Researcher: Let's begin with the sequences and how the binder sits. The target is FliT, a flagellar protein from Gammaproteobacteria, and the chain here may be only one domain of it.
Target, FliT: MAPTTDSAPIAAADDHERAARRLLELTREMLDLGHVGDWVLFAQREEERQALSRTIFATPVPRTAAPLVADCIRRVLDLDQELITLAEAHRDQASRAMRDAQRGRQAANAYRRFSR
Starting binder, 73 residues: MSERDFYLYFWLKQLIVRILAFRQAKKQGVPMSRESYEEMKSELEEIKEETEDEEIKEEAEAAIKLLEKVYKA

This is the structural model for those sequences.
């Protein structure tokens, strides 16, 4: 049978560090989704992020992982302030206006080039 | 701020982001499920009861009110 070892604290530290890095990555992905106004997918990623956070906080963070986890969490908190601002700025906005502006810009650029 | 209150504050901020995301998603045709509502409310009540920080408690209470408005609207 495979031997049982007492290296669970080291394995737990690696798991906490990996989860914290993934949490930061998810938060960055959510910022991208907020910028393009895909709030349905944003909410799905937030749900995934919430589940990951539960995993991190289900057990005490090992001392060896604590500096990295704390750093990731502080960066996530900074990004969360940006997410809140973005979500409030995008309330009631229609992405239709952005698409119409892009089409108008393309037409104006074509006429400008031709008329030179 | 204690290490416990730091984690509660972090958790609270994530819940606020989630509530706002549901508000925006509802405008795009995806309402908040009853299951999501009950889960978030339970977590906010837990934060409110466990925190020793008065500002965190006040923010959790405000977040509960926001959640109710988003779910019912």
């Amino acid at each position: 049978m495979a031997p049982t070892t007492d290296s669970a604290p080291i394995a737990a530290a690696d798991d906490h560090e990996r989860a914290a890095r993934r949490l930061l990555e998810l938060t960055r992905e959510m910022l991208d989704l907020g910028h393009v106004g895909d709030w349905v997918l944003f909410a799905q990623r937030e749900e995934e992020r919430q589940a990951l956070s539960r995993t991190i906080f289900a057990t005490p963070v090992p001392r060896t992982a604590a500096p990295l986890v704390a750093d990731c969490i502080r960066r996530v908190l900074d990004l969360d302030q940006e997410l809140i601002t973005l979500a409030e700025a995008h309330r009631d906005q229609a992405s239709r206006a952005m698409r119409d502006a892009q089409r108008g810009r393309q037409a104006a650029n074509a006429y400008r080039r031709f008329s030179r | 701020m204690s290490e416990r209150d730091f984690y509660l504050y972090f958790w609270l901020k994530q819940l606020i982001v989630r509530i706002l995301a549901f508000r925006q998603a509802k405008k795009q045709g995806v309402p908040m499920s009853r299951e999501s509502y009950e889960e978030m409310k339970s977590e906010l009540e837990e934060i409110k009861e466990e925190t020793e920080d008065e500002e965190i408690k006040e923010e959790a209470e405000a977040a509960i009110k926001l959640l109710e408005k988003v779910y019912k609207a």

Modeller: The binder lays its first helix along a groove between the target's helices. Near the start of that helix, F6, Y7, Y9 and F10 sit on a greasy patch that includes the target's F57, I73 and L77, with F10 also reaching L23 and V76. Midway, V17 packs on F42, D80, L83 and I84. At the far end, Q28 hydrogen-bonds to the target's backbone at G37, W39 and V40. The second helix adds E39 and E43, both salt-bridged to target R54. Bear in mind that every pose and every verdict on binding here is computed from predicted structures; nothing has been measured.

Researcher: Take K13M with A25H. What do the old residues do?

Modeller: K13 lies against target L77, and A25 against V40. With both swaps, the design is expected to bind about as well as the template, which stays as it is. M13 keeps L77, while H25 packs on W39 and A43 and hydrogen-bonds to the backbone of W39. Q28 loses its own bond to that same backbone, so gain and loss may roughly cancel.

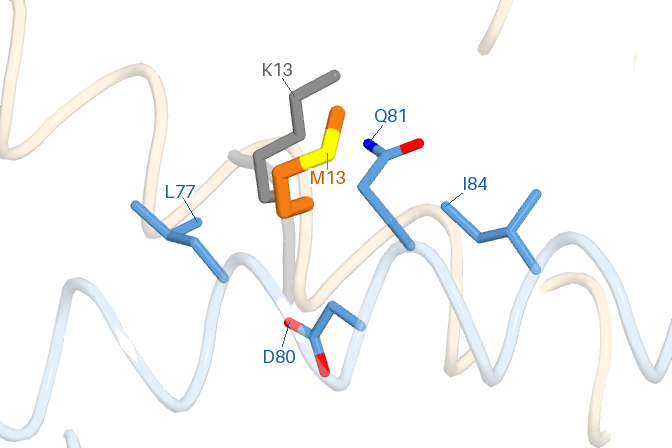
K13M, with the old side chain in gray, the new one in orange and target residues L77, D80, Q81 and I84 in blue. Each close-up shows one of several predicted models, with close polar atoms joined by dashes; the description keeps to bonds found in a majority of the models.

Researcher: Next, R18H and A21V, side by side on the helix.

Modeller: R18 packs on target E46, though it also sits near the like-charged R54. A21 tucks against F42 and A43. This design is expected to be a weaker binder, so the template stands. H18 moves to Q50, V21 touches A43 and E46, and the whole pose shifts, costing V17 its contact with F42. A likely factor is the extra bulk at position 21, but the pair can't be separated.

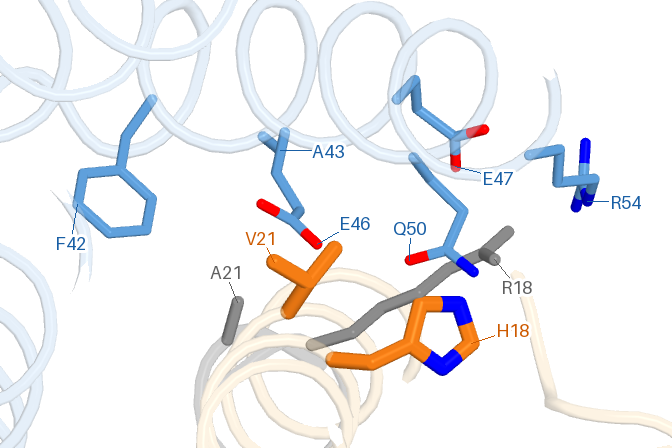
R18H and A21V beside target residues F42, A43, E46, E47, Q50 and R54.

Researcher: What about R4K and E43A?

Modeller: R4 has no steady contact with the target; E43 has its salt bridge with R54. The design is expected to be no better or worse a binder, and the template is kept. K4 is as idle as R4 was, and A43 touches nothing. Perhaps the bridge is dispensable because E39 also pairs with R54.

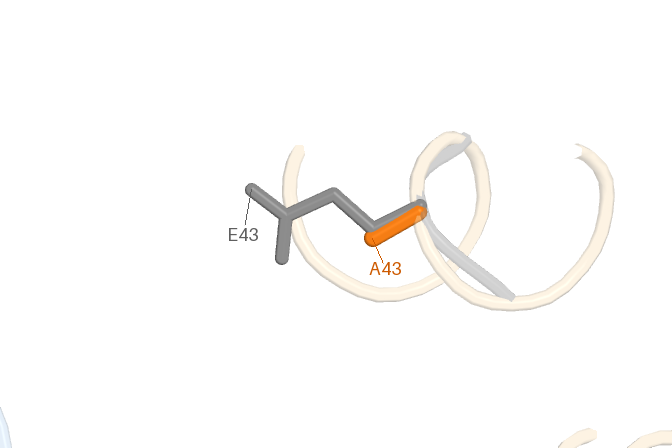
E43A, with the old binder laid onto the new pose; no target residue is close enough to be drawn.

Researcher: Then Y9A with Q14V. One trims an aromatic, the other removes a polar group.

Modeller: Y9 packs on target L77. Q14 packs on R49 and hydrogen-bonds to S53. Together, the swaps give what is expected to be a much weaker binder, and the template remains. The prediction no longer settles on one placement, so new contacts can't be read. Alanine offers L77 far less surface and valine can't hydrogen-bond to S53; either loss could matter.

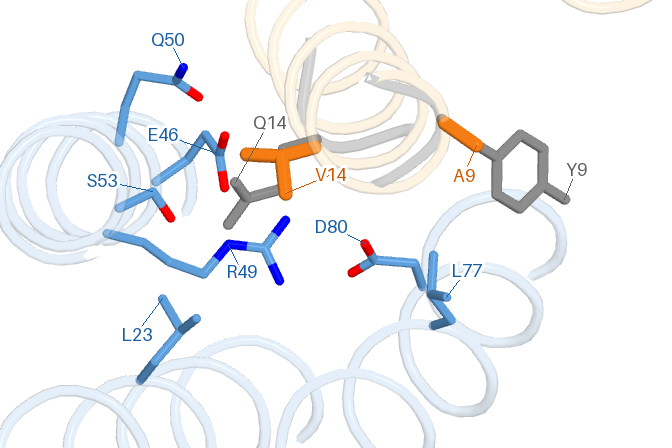
Y9A and Q14V, laid onto the earlier design's pose, near target residues L23, E46, R49, Q50, S53, L77 and D80.

Researcher: K13R plus Q28L?

Modeller: K13 touches L77, and Q28 holds the backbone of G37, W39 and V40 while packing on W39. By prediction this design is a much weaker binder. The template doesn't change. Again there is no dependable pose. Leucine can't make the side-chain hydrogen bonds that glutamine makes, which is the likelier cause, although K13R isn't tested alone.

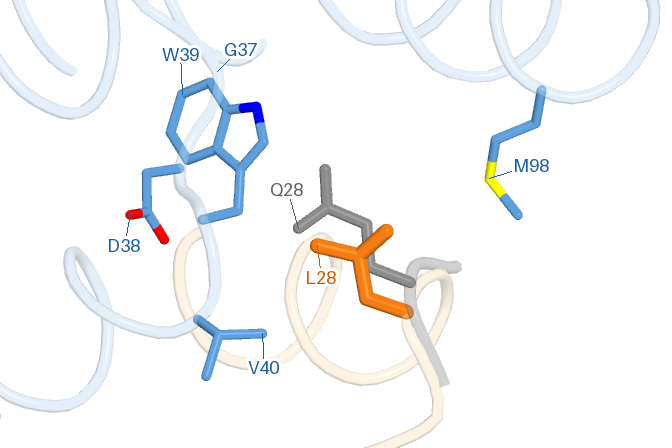
Q28L beside target residues G37, D38, W39, V40 and M98.

Researcher: Now I16W and A21I, two larger side chains on the same helix.

Modeller: I16 packs on target I84, and A21 on F42 and A43. The design is expected to be a weaker binder, leaving the template in place. W16 only grazes I84; I21 keeps its neighbours and adds E46. But the pose shifts, and Q28 loses its bonds to the backbone of G37 and W39. The added bulk probably pushes the helix off its seat, from one position or both.

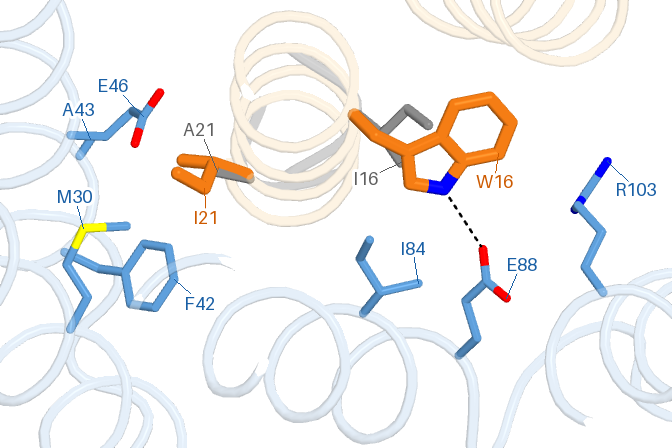
I16W and A21I, with the old binder laid onto the new pose, near target residues M30, F42, A43, E46, I84, E88 and R103.

Researcher: L15H with A25F. Does L15 do much?

Modeller: Very little: it only brushes target Q50. A25 packs on V40. The pair is expected to make a weaker binder, and the template carries on. H15 still just brushes Q50, while F25 packs on W39 and A43. F6 gains A70 and R74, yet the pose moves and Q28 again loses G37 and W39. Phenylalanine's size at 25 may be to blame, though L15H came with it.

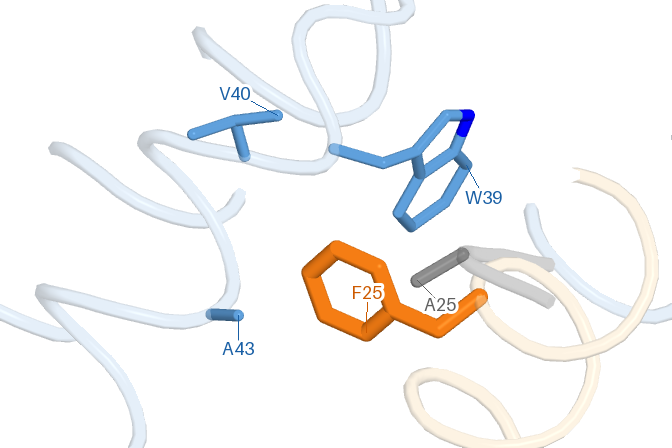
A25F beside target residues W39, V40 and A43.

Researcher: V17A, and E43A again.

Modeller: V17 packs on F42, D80, L83 and I84; E43 bridges to R54. This design is expected to be a much weaker binder, so the template holds. A17 makes only faint contact with F42, R49 and I84, and A43 makes none. Since E43A cost nothing alongside R4K, suspicion falls on V17A, which leaves too little greasy surface in the middle of the groove.

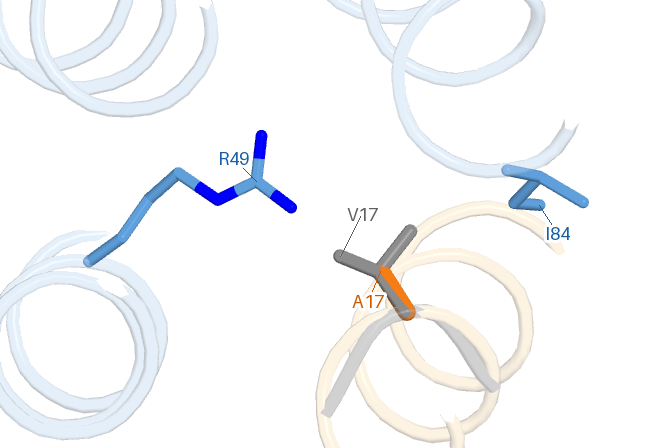
V17A, with the old binder laid onto the new pose, near target residues R49 and I84.

Researcher: F6I and Q14T?

Modeller: F6 packs on target I73 and L77, and Q14 on R49, with its bond to S53. The outcome is a much weaker expected binder, with the template unchanged. I6 has no steady contact, and T14 only skims E46, R49 and D80. F10 picks up S53 and E43 bonds to Q50, evidently too little to compensate. Both new side chains are smaller and reach less, so the loss can't be assigned to one.

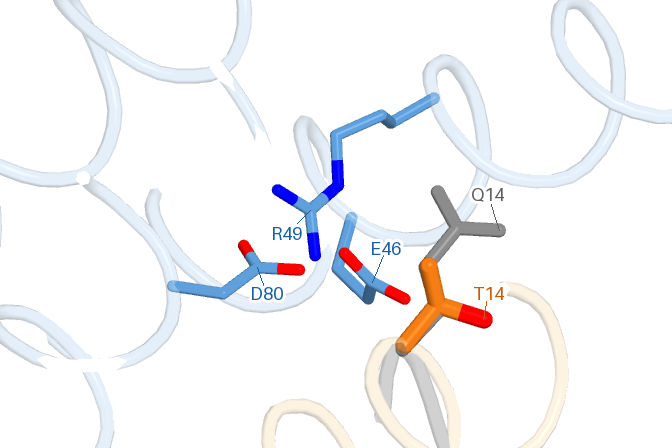
Q14T, with the old binder laid onto the new pose, near target residues E46, R49 and D80.

Researcher: F10M with L15M.

Modeller: F10 touches L23, F57, I73, V76 and L77 on the target. L15 barely reaches Q50. The design is expected to be a weaker binder, and the template survives. M10 keeps F57, I73 and L77 but drops L23 and V76; M15 is no busier than L15. The likely reason is that flexible methionine fills the patch less well than a flat aromatic ring.

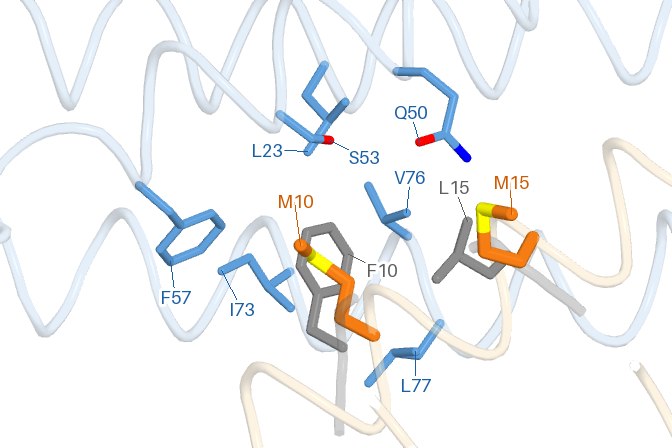
F10M and L15M among target residues L23, Q50, S53, F57, I73, V76 and L77.

Researcher: L15V alongside Q28L?

Modeller: L15 is the marginal one near Q50; Q28 is the residue gripping the backbone of G37, W39 and V40. The design is expected to be a much weaker binder. The template is retained. No trustworthy pose emerges. Q28L has now fared badly with two different partners, which fits the idea that losing those hydrogen bonds hurts.

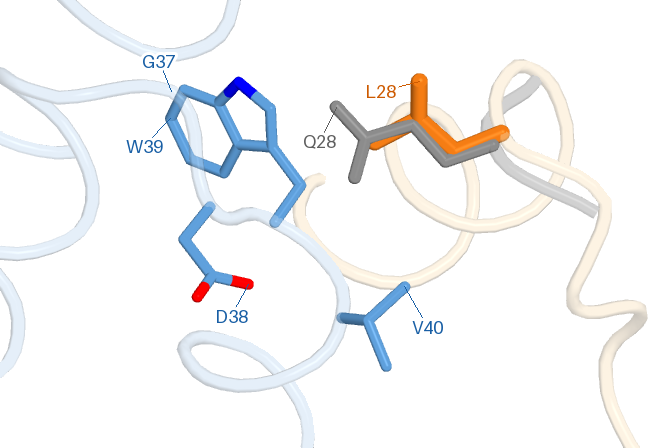
Q28L, laid onto the earlier design's pose, near target residues G37, D38, W39 and V40.

Researcher: Y9W and A21L. The first at least keeps an aromatic.

Modeller: Y9 sits on L77, and A21 on F42 and A43. Even so, the design is expected to be a much weaker binder, and the template stays put. The placement is too uncertain to read. Leucine is much larger than alanine, and crowding at 21 is a reasonable guess, but tryptophan's bulk at 9 could contribute.

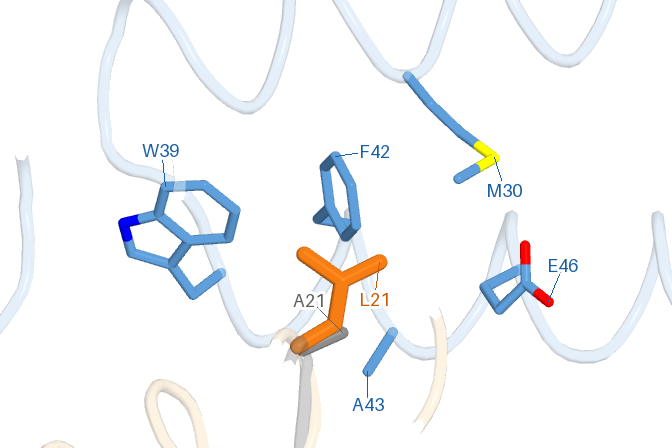
A21L, laid onto the earlier design's pose, near target residues M30, W39, F42, A43 and E46.

Researcher: F10L with Q28I.

Modeller: That touches both ends: F10 in the patch of L23, F57, I73, V76 and L77, and Q28 at the G37, W39 and V40 backbone. The prediction is a much weaker binder, and nothing carries over to the template. The pose is unreliable. Leucine lacks the ring and isoleucine can't hydrogen-bond through its side chain, so each may cost something.

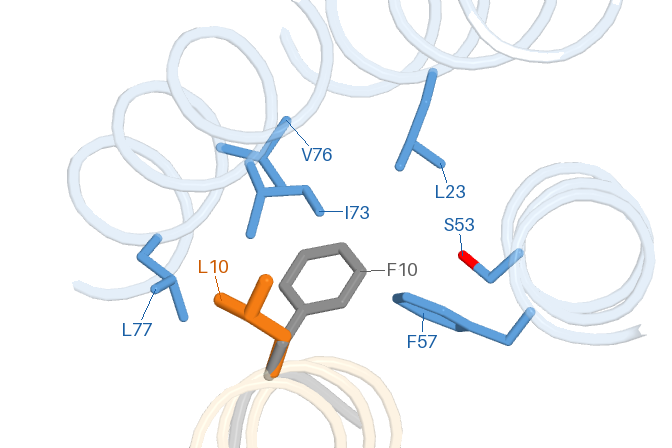
F10L, laid onto the earlier design's pose, near target residues L23, S53, F57, I73, V76 and L77.

Researcher: V17Q and R18Q?

Modeller: V17 packs on F42, D80, L83 and I84; R18 packs on E46 with R54 close by. This is expected to be a much weaker binder, and the template persists. No pose can be relied on. Putting polar glutamine among greasy residues at 17 is a plausible cause, with R18Q also in play.

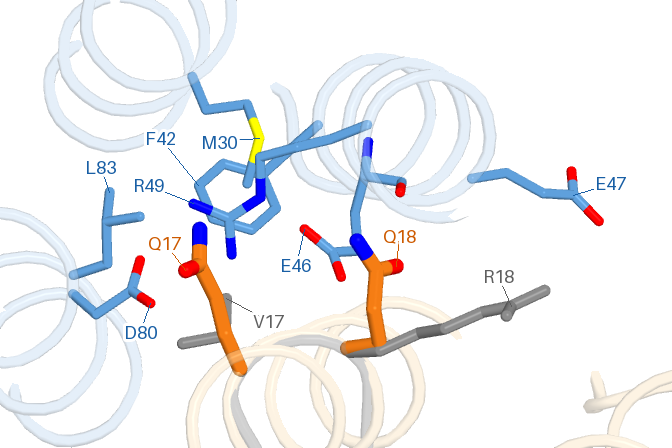
V17Q and R18Q, laid onto the earlier design's pose, near target residues M30, F42, E46, E47, R49, D80 and L83.

Researcher: Keep R18Q but make the other V17F, so position 17 stays greasy.

Modeller: The old contacts are the same: F42, D80, L83 and I84 for V17, E46 for R18. This design, too, is expected to be a much weaker binder, and the template is untouched. The pose is again unsettled. Phenylalanine may be too large for that spot, but R18Q is shared by both designs and can't be cleared.

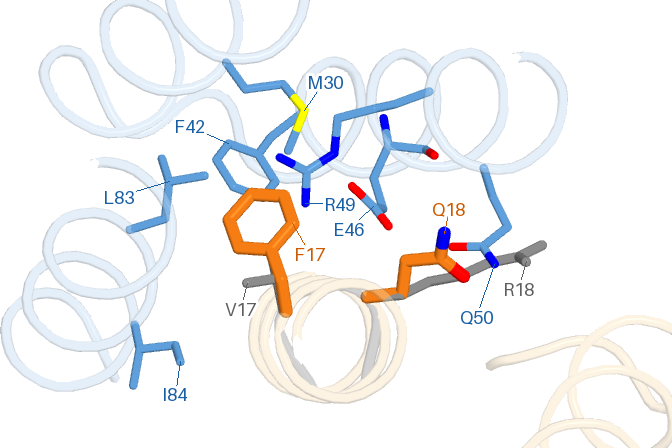
V17F and R18Q, laid onto the earlier design's pose, near target residues M30, F42, E46, R49, Q50, L83 and I84.

Researcher: F22Y with V30L.

Modeller: F22 has no steady contact with the target, while V30 packs on V40 from the loop. The design is expected to be a stronger binder, and it becomes the template. Y22 now hydrogen-bonds to target E47, and L30 still packs on V40. Tyrosine's hydroxyl is a polar group that phenylalanine lacks, so it may well help, though V30L could share the credit.

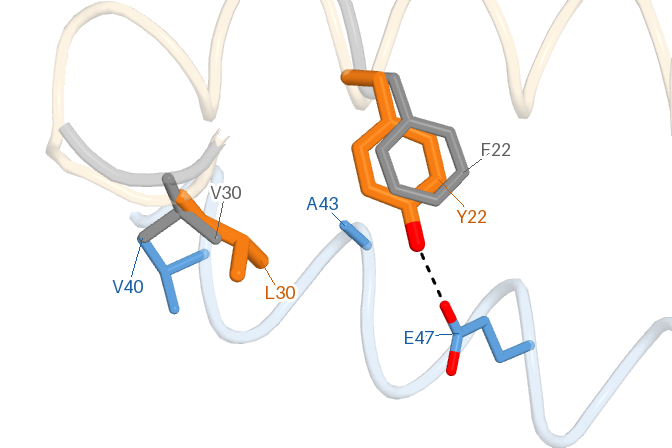
F22Y and V30L beside target residues V40, A43 and E47.

Researcher: On this template, L15N and L30K.

Modeller: L15 still barely meets Q50, and L30 lies on V40. The pair is expected to be a stronger binder, so both swaps enter the template. N15 touches Q50 as lightly as before; K30 packs on V40 and A43. F6 gains R74 and Y22 packs on E47, while F10 loses V76 and V17 loses L83. These mixed contacts don't explain the gain.

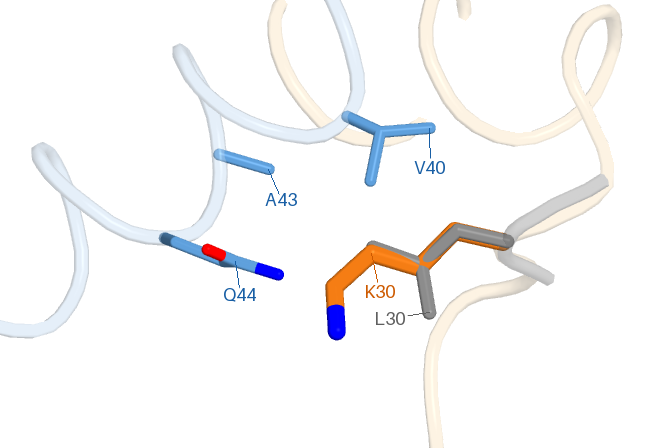
L30K beside target residues V40, A43 and Q44.

Researcher: Then K30L, which puts leucine back, with S36T.

Modeller: K30 packs on V40 and A43; S36, on the second helix, just grazes E47. The result is expected to be a stronger binder, and it takes over as the template. L30 is back on V40 alone, and T36 grazes E47 as serine did. The contacts offer no clear reason.

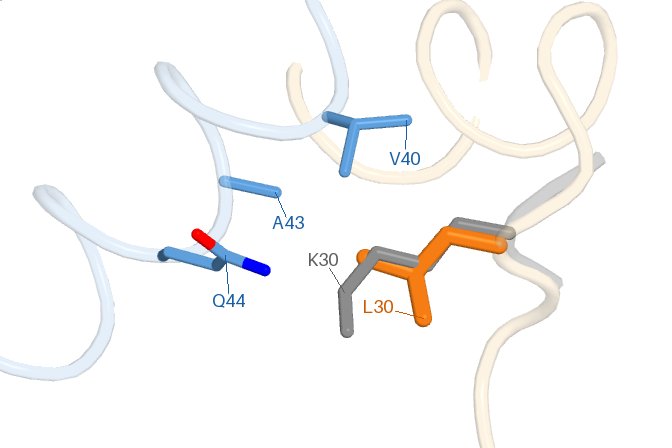
K30L beside target residues V40, A43 and Q44.

Researcher: F6L with A25F?

Modeller: In this template F6 packs on I73, R74 and L77, and A25 on W39. The design is expected to be a much weaker binder, so the template is kept. L6 trades L77 for A70, and F25 adds A43. Y7 gains V61, V69 and I73, but Q14 loses a backbone hydrogen bond to Q50 and R18 a salt bridge with E47. Leucine lacks the ring at 6 and phenylalanine is bulky at 25; the two effects can't be split.

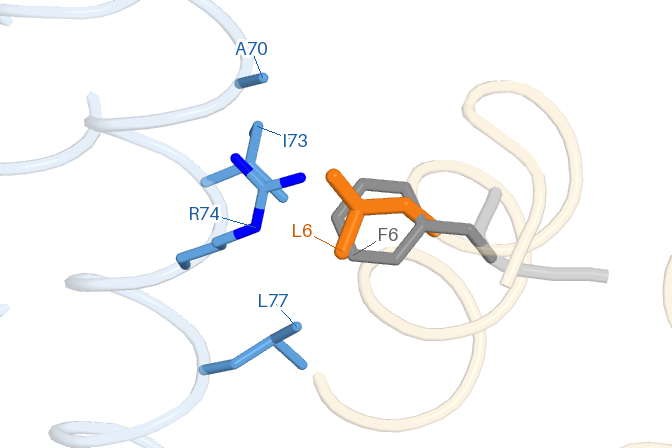
F6L beside target residues A70, I73, R74 and L77.

Researcher: So which design comes out on top?

Modeller: The one made by K30L and S36T. It is expected to be a much stronger binder than the start, from which it differs by L15N, F22Y, V30L and S36T.
Best design: MSERDFYLYFWLKQNIVRILAYRQAKKQGLPMSRETYEEMKSELEEIKEETEDEEIKEEAEAAIKLLEKVYKA

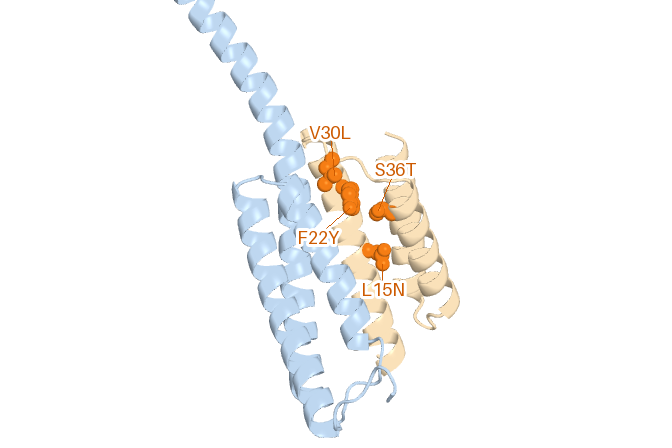
The whole final complex, target in pale blue and binder in pale orange, with the side chains that differ from the start as orange spheres.

Researcher: What does this target want from a binder, then?

Modeller: The predictions favor a first helix with aromatics at its start. F6 and F10 cover the patch around I73 and L77, and every smaller or non-aromatic replacement there sits in a weaker design. Y9 also looks best left alone. At 17 they favor valine: alanine, glutamine and phenylalanine all accompany large losses, and alanine's case is the clearest.

Polar side chains matter at the edges. Q28 should keep its grip on the backbone of G37, W39 and V40; leucine and isoleucine can't. Q14, bonded to S53, is worth keeping, as is Y22 near E47. Position 21 favors small alanine, since valine, isoleucine and leucine all appear in weaker designs. At 25, histidine is tolerated but phenylalanine looks risky.

Some positions are forgiving. K13 can become methionine, E43 seems spare while E39 remains, and 30 accepts leucine or lysine. Leucine at 30 is common to the design with F22Y and the best one, so the net gain between them belongs to L15N and S36T together, for reasons the contacts don't show. Most swaps were paired, so the finer lessons remain tentative. Above all, avoid greasy side chains where the target's backbone needs a hydrogen-bonding partner, and bulk where the helix sits close.